# A nanobody against a DUF5615 family PIN-like protein

How does a binder cover greasy side chains while satisfying the polar groups between them? This site on the DUF5615 family PIN-like protein from a Flavobacteriales bacterium mixes leucine, isoleucine and tryptophan with an asparagine, charged residues and exposed backbone. Burying hydrocarbon is generally favorable, but polar groups that lose their water need new partners.

Target sequence: MKFLVDVCLSREVAGAVAAAQGNCLHWLAIGPDNARDSEIMAWCTTNDHVLITADQDFGSILKYTGAKGPSVILLRTPDHAPATVVPLVLDVIERFAKELKDGCLIAVDERAARLRRLPIE

Starting nanobody (VHH) sequence: QVQLQESGGGLVQAGGSLRLSCAGSGRTSGIQVMAWFRQAPGKEREFVSSILRSSGTTVYRDSVKGRFTIARDNAANAVYLQMNSLKPEDTAVYYCAAWDALEQTRYWGQGTQVTVSS

Computed backbone of the complex, before any changes:
Amino acid sequence: MKFLVDVCLSREVAGAVAAAQGNCLHWLAIGPDNARDSEIMAWCTTNDHVLITADQDFGSILKYTGAKGPSVILLRTPDHAPATVVPLVLDVIERFAKELKDGCLIAVDERAARLRRLPIE
Amino acid sequence: QVQLQESGGGLVQAGGSLRLSCAGSGRTSGIQVMAWFRQAPGKEREFVSSILRSSGTTVYRDSVKGRFTIARDNAANAVYLQMNSLKPEDTAVYYCAAWDALEQTRYWGQGTQVTVSS
């Protein structure tokens, strides 16, 4: 399973996911820093990547468009430091691998992970 | 590490074409993305185009879409940028870049000058 880390999260997050899962890119390796959210999502769909982001707009886009993908791991933590984010991301990937392959939105913070299957209706 | 060598820059009139080449050598096993960036005098380095080595999927800066084409040759560890319909605002030093996803490191070439006269 392949992962893409959005610009709002550090390259260290992408490195930790790559070390654990074998395949993770950061958006700045691929595209401009001012890319539209729709462009990042389209890239993820075309290249079969799960999007890891802290940008709440991706959840809203999935809901508004009724899209079947990409799967999104949405961080709802108070800070986005790797020490905060990496354990949560790796836990979600391990626990929800099947759902992430099938298409879902997972909102996660330090207390819970909340899953919604795509498309969101 | 990875060493990157650009070539193909030069002076061209507006509306003309150039083809940039970038040859990679050294350890390339972790390189997943090849890209072109450019830097005009007094400006920050900006993204131009990228290509994913595995699938060949490309990304372009909006201002170059339809005019520039990135291509790869994985066996040669090379990337190319075909630049058509060149404009004076394309004048810059063009840099090849390679992204190692495991090391989280981007490697840069030394750059090649492209000058587009009106």
């Amino acid at each position: 399973m392949k992962f893409l880390v959005d610009v709002c999260l550090s390259r260290e997050v992408a490195g930790a996911v790559a070390a654990a899962q074998g395949n993770c890119l950061h958006w700045l390796a691929i595209g401009p820093d001012n890319a539209r959210d729709s462009e990042i999502m389209a890239w993820c769909t075309t290249n079969d990547h799960v999007l890891i982001t802290a940008d709440q707009d991706f959840g809203s886009i999935l809901k508004y468009t009724g899209a079947k993908g990409p799967s999104v791991i949405l961080l709802r933590t108070p800070d986005h430091a790797p020490a905060t984010v990496v354990p949560l991301v790796l836990d979600v990937i391990e626990r929800f691998a099947k759902e992430l392959k099938d298409g879902c939105l997972i909102a996660v913070d330090e207390r819970a992970a909340r899953l919604r299957r795509l498309p969101i209706e | 590490q990875v060493q990157l060598q650009e070539s193909g820059g030069g002076l061209v009139q507006a509306g003309g074409s150039l083809r940039l080449s970038c040859a990679g050598s050294g350890r390339t096993s972790g390189i997943q993305v090849m890209a072109w960036f450019r830097q005009a005098p007094g400006k920050e380095r900006e993204f131009v185009s990228s290509i994913l080595r595995s699938s060949g999927t490309t990304v372009y800066r909006d201002s170059v879409k339809g005019r520039f084409t990135i291509a790869r040759d994985n066996a040669a560890n090379a990337v190319y940028l075909q630049m058509n319909s060149l404009k004076p605002e394309d004048t810059a030093v063009y840099y090849c870049a390679a992204w190692d996803a495991l090391e989280q490191t981007r490697y840069w070439g030394q750059g090649t000058q492209v000058t587009v006269s009106s």

All structures and effects on binding here are computed from a model's assessment of the interface, not measured. Numbering runs sequentially along each chain and follows no antibody scheme.

In the starting model, the binder's CDR1 loop lies against target Leu25 and Ile30, CDR2 meets target Ile30, Trp43 and Asn47, and CDR3 reaches target residues between Arg11 and Ala29. The framework makes contact too. Each mutant is built from and compared with the reference, the best design so far.

## CDR2 and the surface around target Asn47

Mutant 1. Binder Ser54 has no steady contact with the target. Should we expect S54D to leave binding intact, or change it?

Result: Change it, for the worse, according to the prediction, so the mutation is dropped. Asp54 finds no partner either, and binder Val33 loses contact with target Leu25. An unpaired charge near the interface may be the cost.

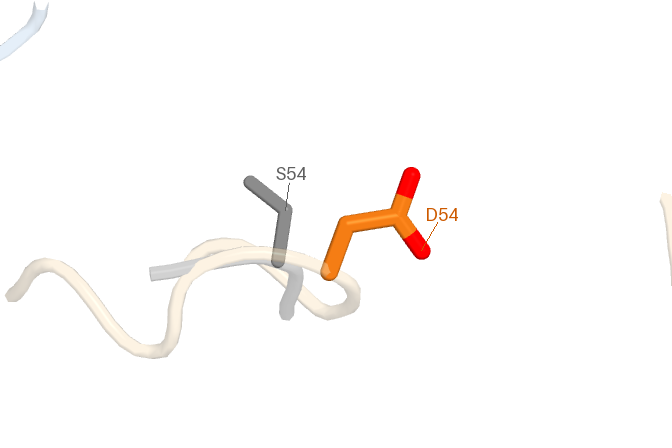
S54D, with no target residue close enough to draw; close-ups show the old side chain in gray, the new one in orange and target residues in blue. Each close-up shows one of several predicted models, with close polar atoms joined by dashes; the discussion ignores those that don't recur across predictions.

Mutant 2. Binder Ser55 hydrogen-bonds to target Asn47. True or false: S55N would boost predicted affinity?

Result: True, predicted affinity goes up, and this mutant becomes the reference. Asn55 keeps the bond, perhaps with better geometry from its longer amide side chain. Elsewhere, binder Val33 gains contact with target Ala29, and binder Gln104 bonds to the backbone of target Cys24.

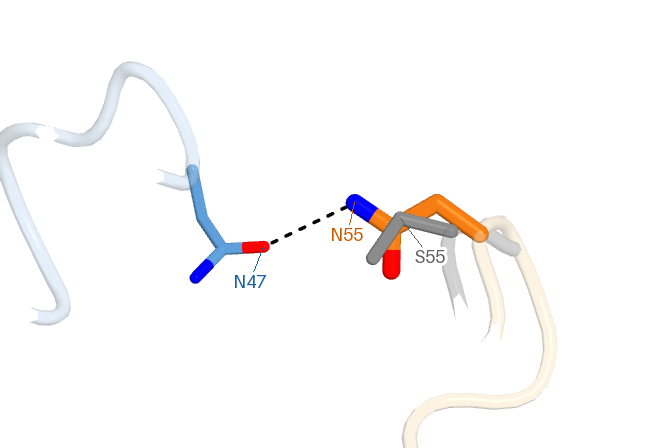
S55N beside target Asn47.

Mutant 3. Binder Leu52 rests against target Trp43. Does L52Y make this nanobody a better binder?

Result: Yes, in the model it does, and L52Y joins S55N in the reference. Tyr52 spans target Leu25, Trp43, Asn47 and His49. A flat ring with a polar tip plausibly suits this partly greasy, partly polar patch, even though packing is lost between binder Val33 and target Leu25 and between binder Thr57 and target Asn47.

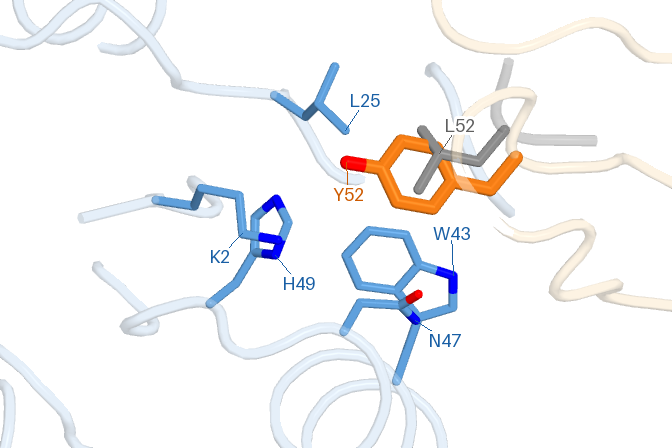
L52Y among target Lys2, Leu25, Trp43, Asn47 and His49.

Mutant 4. Binder Ser50 touches target Ile30 and hydrogen-bonds to its backbone, while binder Asn55 bonds to target Asn47. Would S50T with N55S hurt the binder's grip?

Result: Yes, predicted binding weakens greatly, and neither mutation is kept. The model cannot place the binder with confidence. Threonine's extra methyl may crowd the backbone bond, but N55S also undoes an earlier gain, so the blame cannot be assigned.

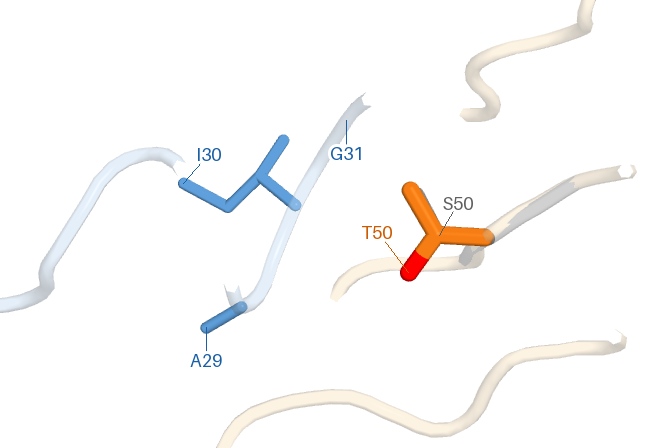
S50T laid onto the reference pose, with target Ala29, Ile30 and Gly31.

## CDR1 at target Ile30

Mutant 5. Binder Val33 sits against target Ile30. Which direction does affinity move with V33Y?

Result: Sharply downward in the prediction, so valine stays. No reliable arrangement of the complex emerges. Tyrosine is probably too bulky for the space that valine fills.

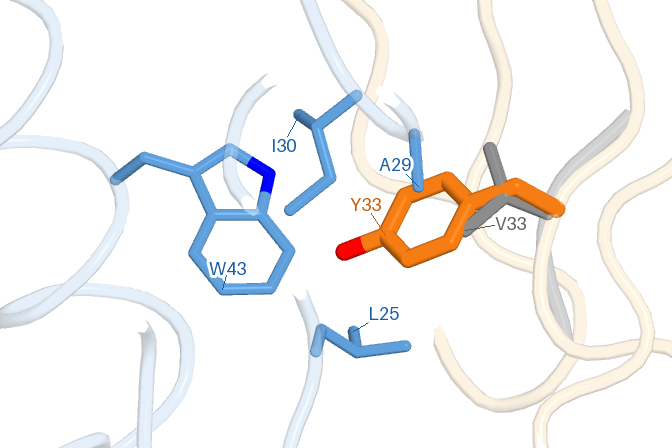
V33Y laid onto the reference pose, with target Leu25, Ala29, Ile30 and Trp43.

## The target's Trp43 patch and its polar rim

Mutant 6. Binder Tyr52 contacts target Leu25, Trp43, Asn47 and His49. Should we expect Y52W to preserve binding, or change it?

Result: Change it, much for the worse in the model, and tyrosine stays. Trp52 loses target Asn47 but holds the rest. Neighboring loops shift: binder Gln32 leaves target Leu25, binder Trp99 trades target Arg11 for Leu25, and binder Gln104 trades target Ala14 for Ala18. The larger ring seems to disturb the overall seating.

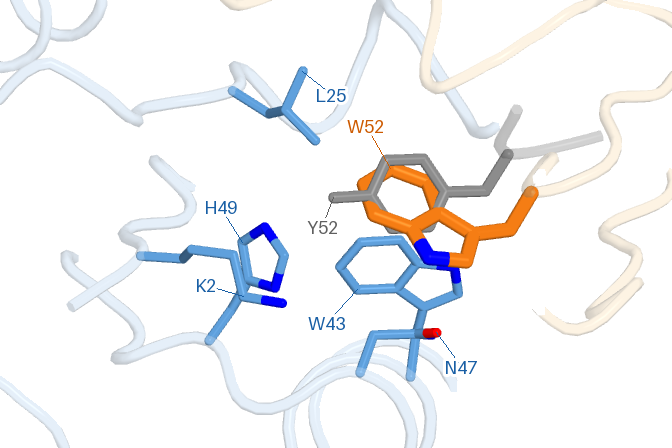
Y52W among target Lys2, Leu25, Trp43, Asn47 and His49.

Mutant 7. Y52F removes only the hydroxyl from binder Tyr52, on that same patch. True or false: this would raise affinity?

Result: False; computed affinity falls steeply, and the reference stands. Phe52 retains target Leu25 and Trp43 but loses Asn47 and His49, while binder Thr57 regains packing against target Asn47. The hydroxyl appears important, possibly because it suits the polar rim, although no specific hydrogen bond is identified.

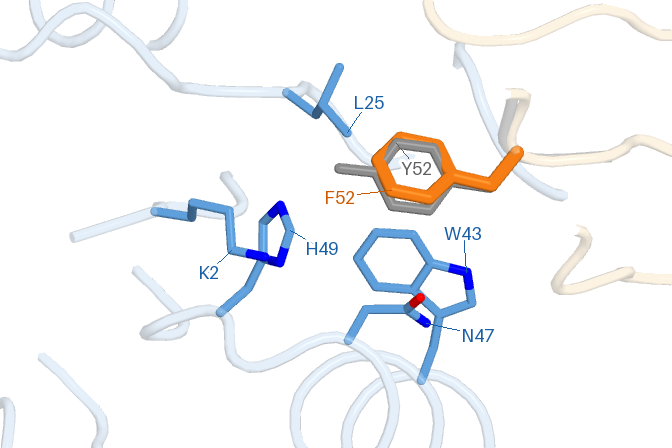
Y52F among target Lys2, Leu25, Trp43, Asn47 and His49.

Mutant 8. Binder Ser54 still lacks a steady partner, but the reference now carries Tyr52 and Asn55. Does S54D make a better binder in this setting?

Result: No, predicted binding is about the same, and the mutation is not kept. Asp54 now forms a salt bridge with target Lys2, and binder Val33 regains target Leu25. The bridge may only repay the cost of stripping water from the charge, which would fit the earlier loss when Asp54 is unpaired.

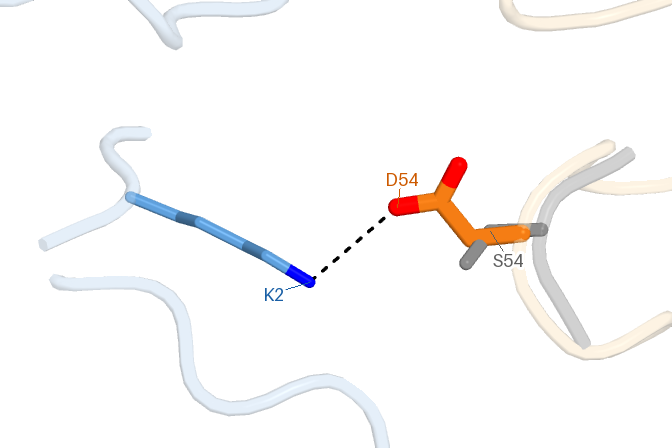
S54D beside target Lys2.

Mutant 9. Binder Thr57 hydrogen-bonds to target Asn47. Would T57E loosen the binder's hold?

Result: Yes, binding is predicted to be far weaker, so threonine stays. The binder's position becomes uncertain. Glutamate is longer, charged and unable to donate a side-chain hydrogen bond, any of which could spoil the fit.

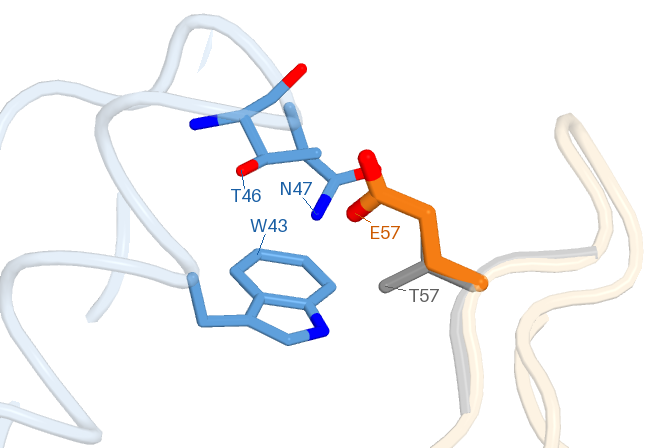
T57E laid onto the reference pose, with target Trp43, Thr46 and Asn47.

Mutant 10. Binder Tyr52 covers the target's Trp43 patch, and binder Thr57 bonds to target Asn47. Which way does affinity move with Y52F plus T57Q?

Result: Far downward, by computation, and both are discarded. The model settles on no trustworthy complex. Y52F is damaging alone, so this says little about glutamine at 57.

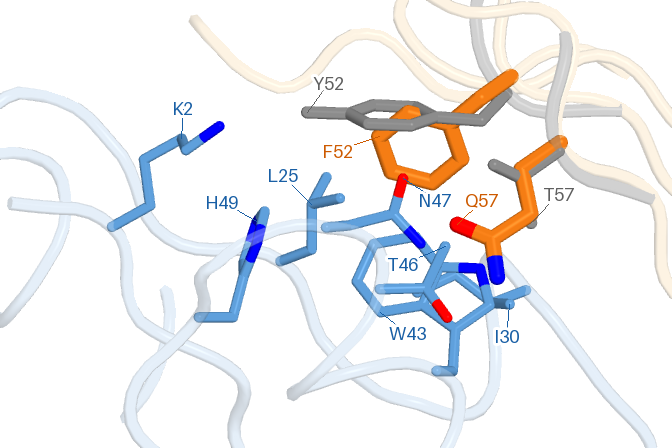
Y52F and T57Q laid onto the reference pose, with target residues including Leu25, Trp43, Asn47 and His49.

## The periphery of CDR3

Mutant 11. Neither Leu102 nor Thr105 of the binder steadily touches the target in the reference. Should we expect L102V with T105Y to leave binding intact, or change it?

Result: Change it, for the better, in the prediction, and both mutations enter the reference. Neither new side chain makes steady contact, though binder Val33 regains target Leu25. The contacts do not really explain the gain. An effect on loop shape is possible, and neither mutation can be credited alone.

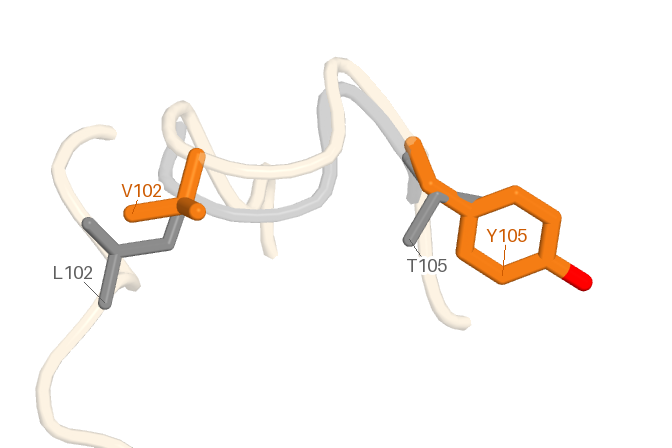
T105Y and L102V, with no target residue close enough to draw.

## Across the CDR2 and CDR3 contact surfaces

Mutant 12. Binder Thr57 now both touches and bonds to target Asn47, which binder Tyr52 also contacts. True or false: Y52F with T57G would boost affinity?

Result: False; expected affinity drops greatly, and the reference is unchanged. No dependable binding mode appears. Glycine removes a bonding side chain and may loosen the loop, but its effect cannot be separated from that of Y52F.

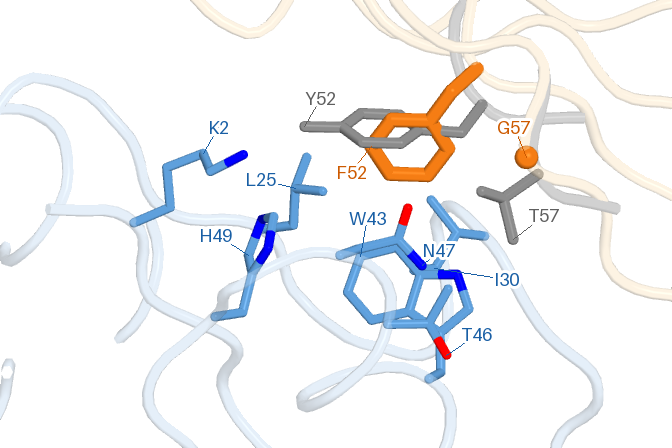
Y52F and T57G, with target residues including Leu25, Trp43, Asn47 and His49.

Mutant 13. Binder Tyr52 spans the target's Trp43 patch, while binder Asn55 bonds to target Asn47. Do Y52Q and N55S make a better binder?

Result: No, a far worse one in the model, and neither is kept. Gln52 touches only target Leu25, and Ser55 has no steady partner. Binder Thr57 and Val59 pick up target Trp43 and Ile30, respectively, but binder Val33, Trp99 and Gln104 each lose some packing, and binder Arg106 nears the like-charged target Arg11. Together, the mutations seem to let the binder slip.

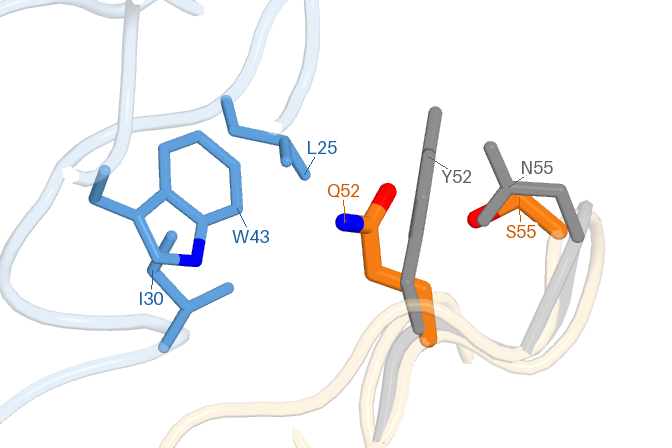
Y52Q and N55S, with the reference binder laid onto the new pose, beside target Leu25, Ile30 and Trp43.

Mutant 14. Binder Ser50 bonds to the backbone of target Ile30, and binder Tyr52 lies on the target's Trp43 patch. Would S50A with Y52F hurt the grip?

Result: Yes, modelled binding weakens severely, so the reference holds. The binder has no convincing placement. Each mutation deletes a hydroxyl, and alanine cannot make serine's side-chain bond, but Y52F could account for the weakening by itself.

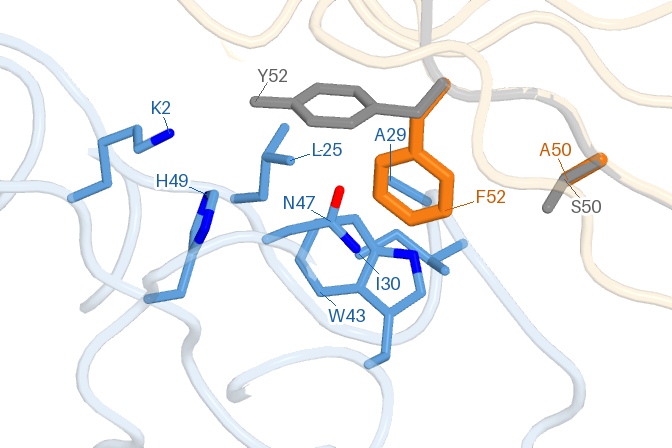
Y52F and S50A laid onto the reference pose, with target residues including Ile30, Trp43 and Asn47.

Mutant 15. Binder Ala101 only grazes target Ala18, Cys24 and Leu25, while binder Tyr52 rests on target Leu25, Trp43, Asn47 and His49. Where does affinity go with Y52R plus A101N?

Result: Steeply downward in the prediction, and both are dropped. The modelled complex is too uncertain to show contacts. Arginine might be repelled by nearby target Lys2, or asparagine might crowd CDR3; this pair cannot distinguish the two.

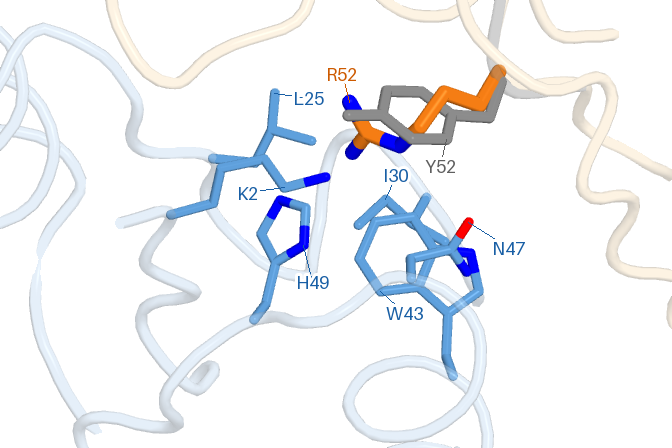
Y52R laid onto the reference pose, with target residues including Lys2, Leu25, Trp43 and His49.

Mutant 16. Binder Tyr52 and Thr57 both touch target Asn47, the threonine also through a hydrogen bond. Should we expect Y52F with T57S to leave binding intact, or alter it?

Result: Alter it, much for the worse by computation, and the reference stays. Here Phe52 keeps all of tyrosine's partners, and Ser57 keeps the hydrogen bond but not the packing. Binder Val33 loses target Ala29, and binder Trp99 loses target His26. These modest changes hardly explain so large a fall, though it matches every other mutant carrying Y52F.

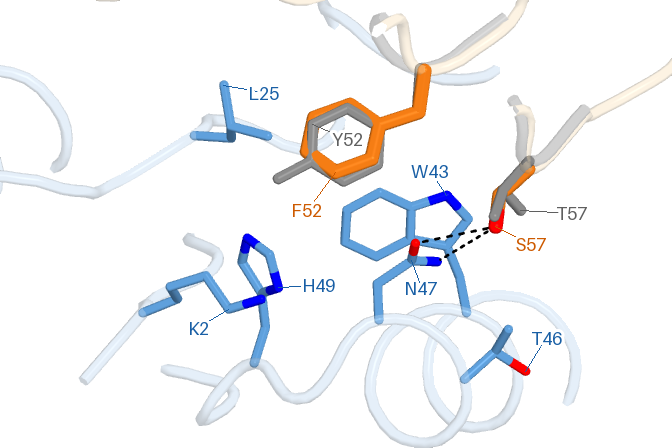
Y52F and T57S among target Lys2, Leu25, Trp43, Thr46, Asn47 and His49.

Mutant 17. Binder Asn55 bonds to target Asn47; binder Gln104 touches target Ala14 and bonds to the backbone of target Cys24. True or false: N55L with Q104N would increase affinity?

Result: False; predicted affinity is far lower, and neither is kept. Leu55 touches target Asn47 without bonding. The shorter Asn104 switches to target Gly15 and a backbone bond with target Arg11. Binder Arg106 approaches that same arginine, and binder Val33 loses target Ala29. Losing the original bonds and bringing like charges together may both contribute.

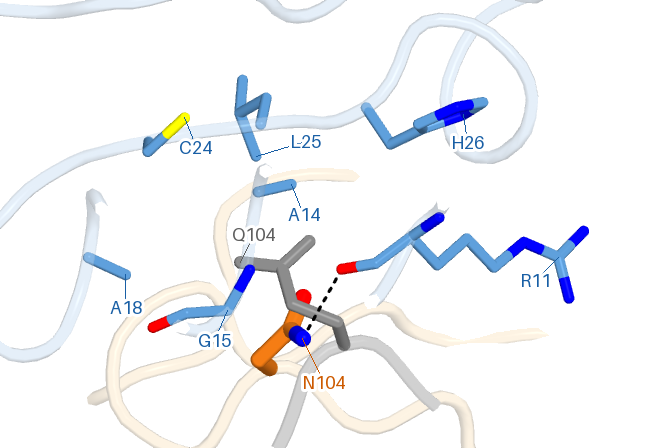
Q104N, with target residues including Arg11, Ala14, Gly15 and Cys24.

Mutant 18. Binder Tyr52 links target Leu25 and Trp43 with the more polar Asn47 and His49. Does Y52N make a better binder?

Result: No, a much worse one is predicted, and tyrosine stays. The model finds no clear way to seat the binder. Asparagine offers polarity but probably lacks the reach and surface to cover this patch.

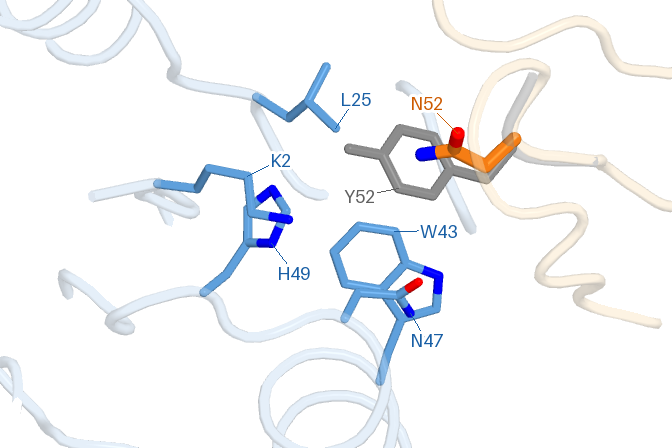
Y52N laid onto the reference pose, with target Lys2, Leu25, Trp43, Asn47 and His49.

Mutant 19. Binder Trp99 lies against target Arg11, His26 and Ala29. Would W99G hurt the binder's grip?

Result: Yes, computed binding weakens greatly, so tryptophan stays. The resulting complex is unreliable. Removing the indole probably leaves a large gap, and glycine may also make CDR3 more flexible.

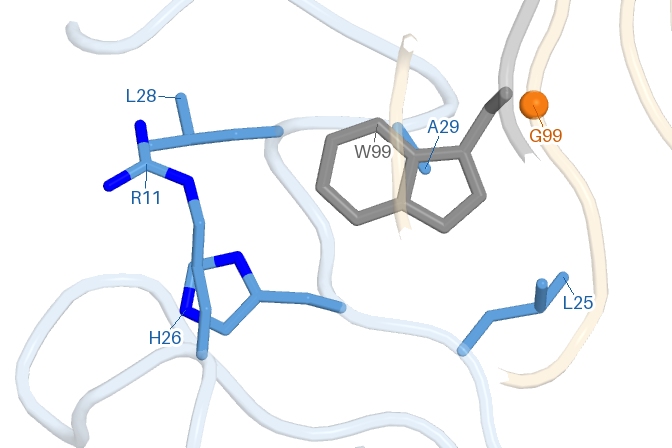
W99G among target Arg11, Leu25, His26, Leu28 and Ala29.

## The whole interface

The best design is mutant 11, carrying L52Y, S55N, L102V and T105Y. It is predicted to bind far better than the starting nanobody, and its interface is modelled with confidence.

Final sequence: QVQLQESGGGLVQAGGSLRLSCAGSGRTSGIQVMAWFRQAPGKEREFVSSIYRSNGTTVYRDSVKGRFTIARDNAANAVYLQMNSLKPEDTAVYYCAAWDAVEQYRYWGQGTQVTVSS

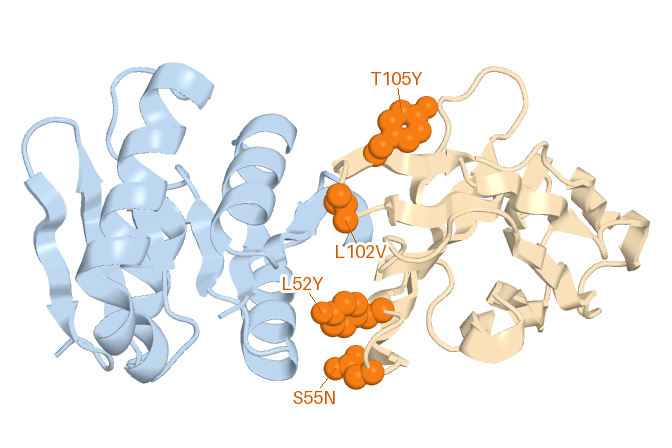
The final complex, with the target pale blue, the binder pale orange and side chains that differ from the start as orange spheres.

What does this target want? The predictions most clearly favor tyrosine at binder position 52, covering target Leu25, Trp43, Asn47 and His49. Leucine, phenylalanine, tryptophan and asparagine all fare worse in direct comparisons, suggesting that ring size and hydroxyl both matter. Beside it, they favor neutral hydrogen-bonding partners for target Asn47: binder Asn55 and Thr57.

At target Ile30, the favored binder residues are compact Val33 and backbone-bonding Ser50. In CDR3, the predictions favor the broad ring of Trp99, Gln104 reaching the backbone of target Cys24, and the Val102 and Tyr105 pair. The evidence for binder positions 50, 102, 104 and 105 comes only from double mutants. Other contacts remain untested: binder Phe47 covers target Ile30 through Pro32, binder Asp62 forms a salt bridge with target Arg36, and binder Arg106 bonds to the backbone of target Leu28.

The predictions argue against a bulky ring at binder position 33, glutamate at 57 and glycine at 99. Aspartate at 54 brings no predicted benefit, even with a salt bridge. Above all, they argue against replacing binder Tyr52, even with something as similar as phenylalanine.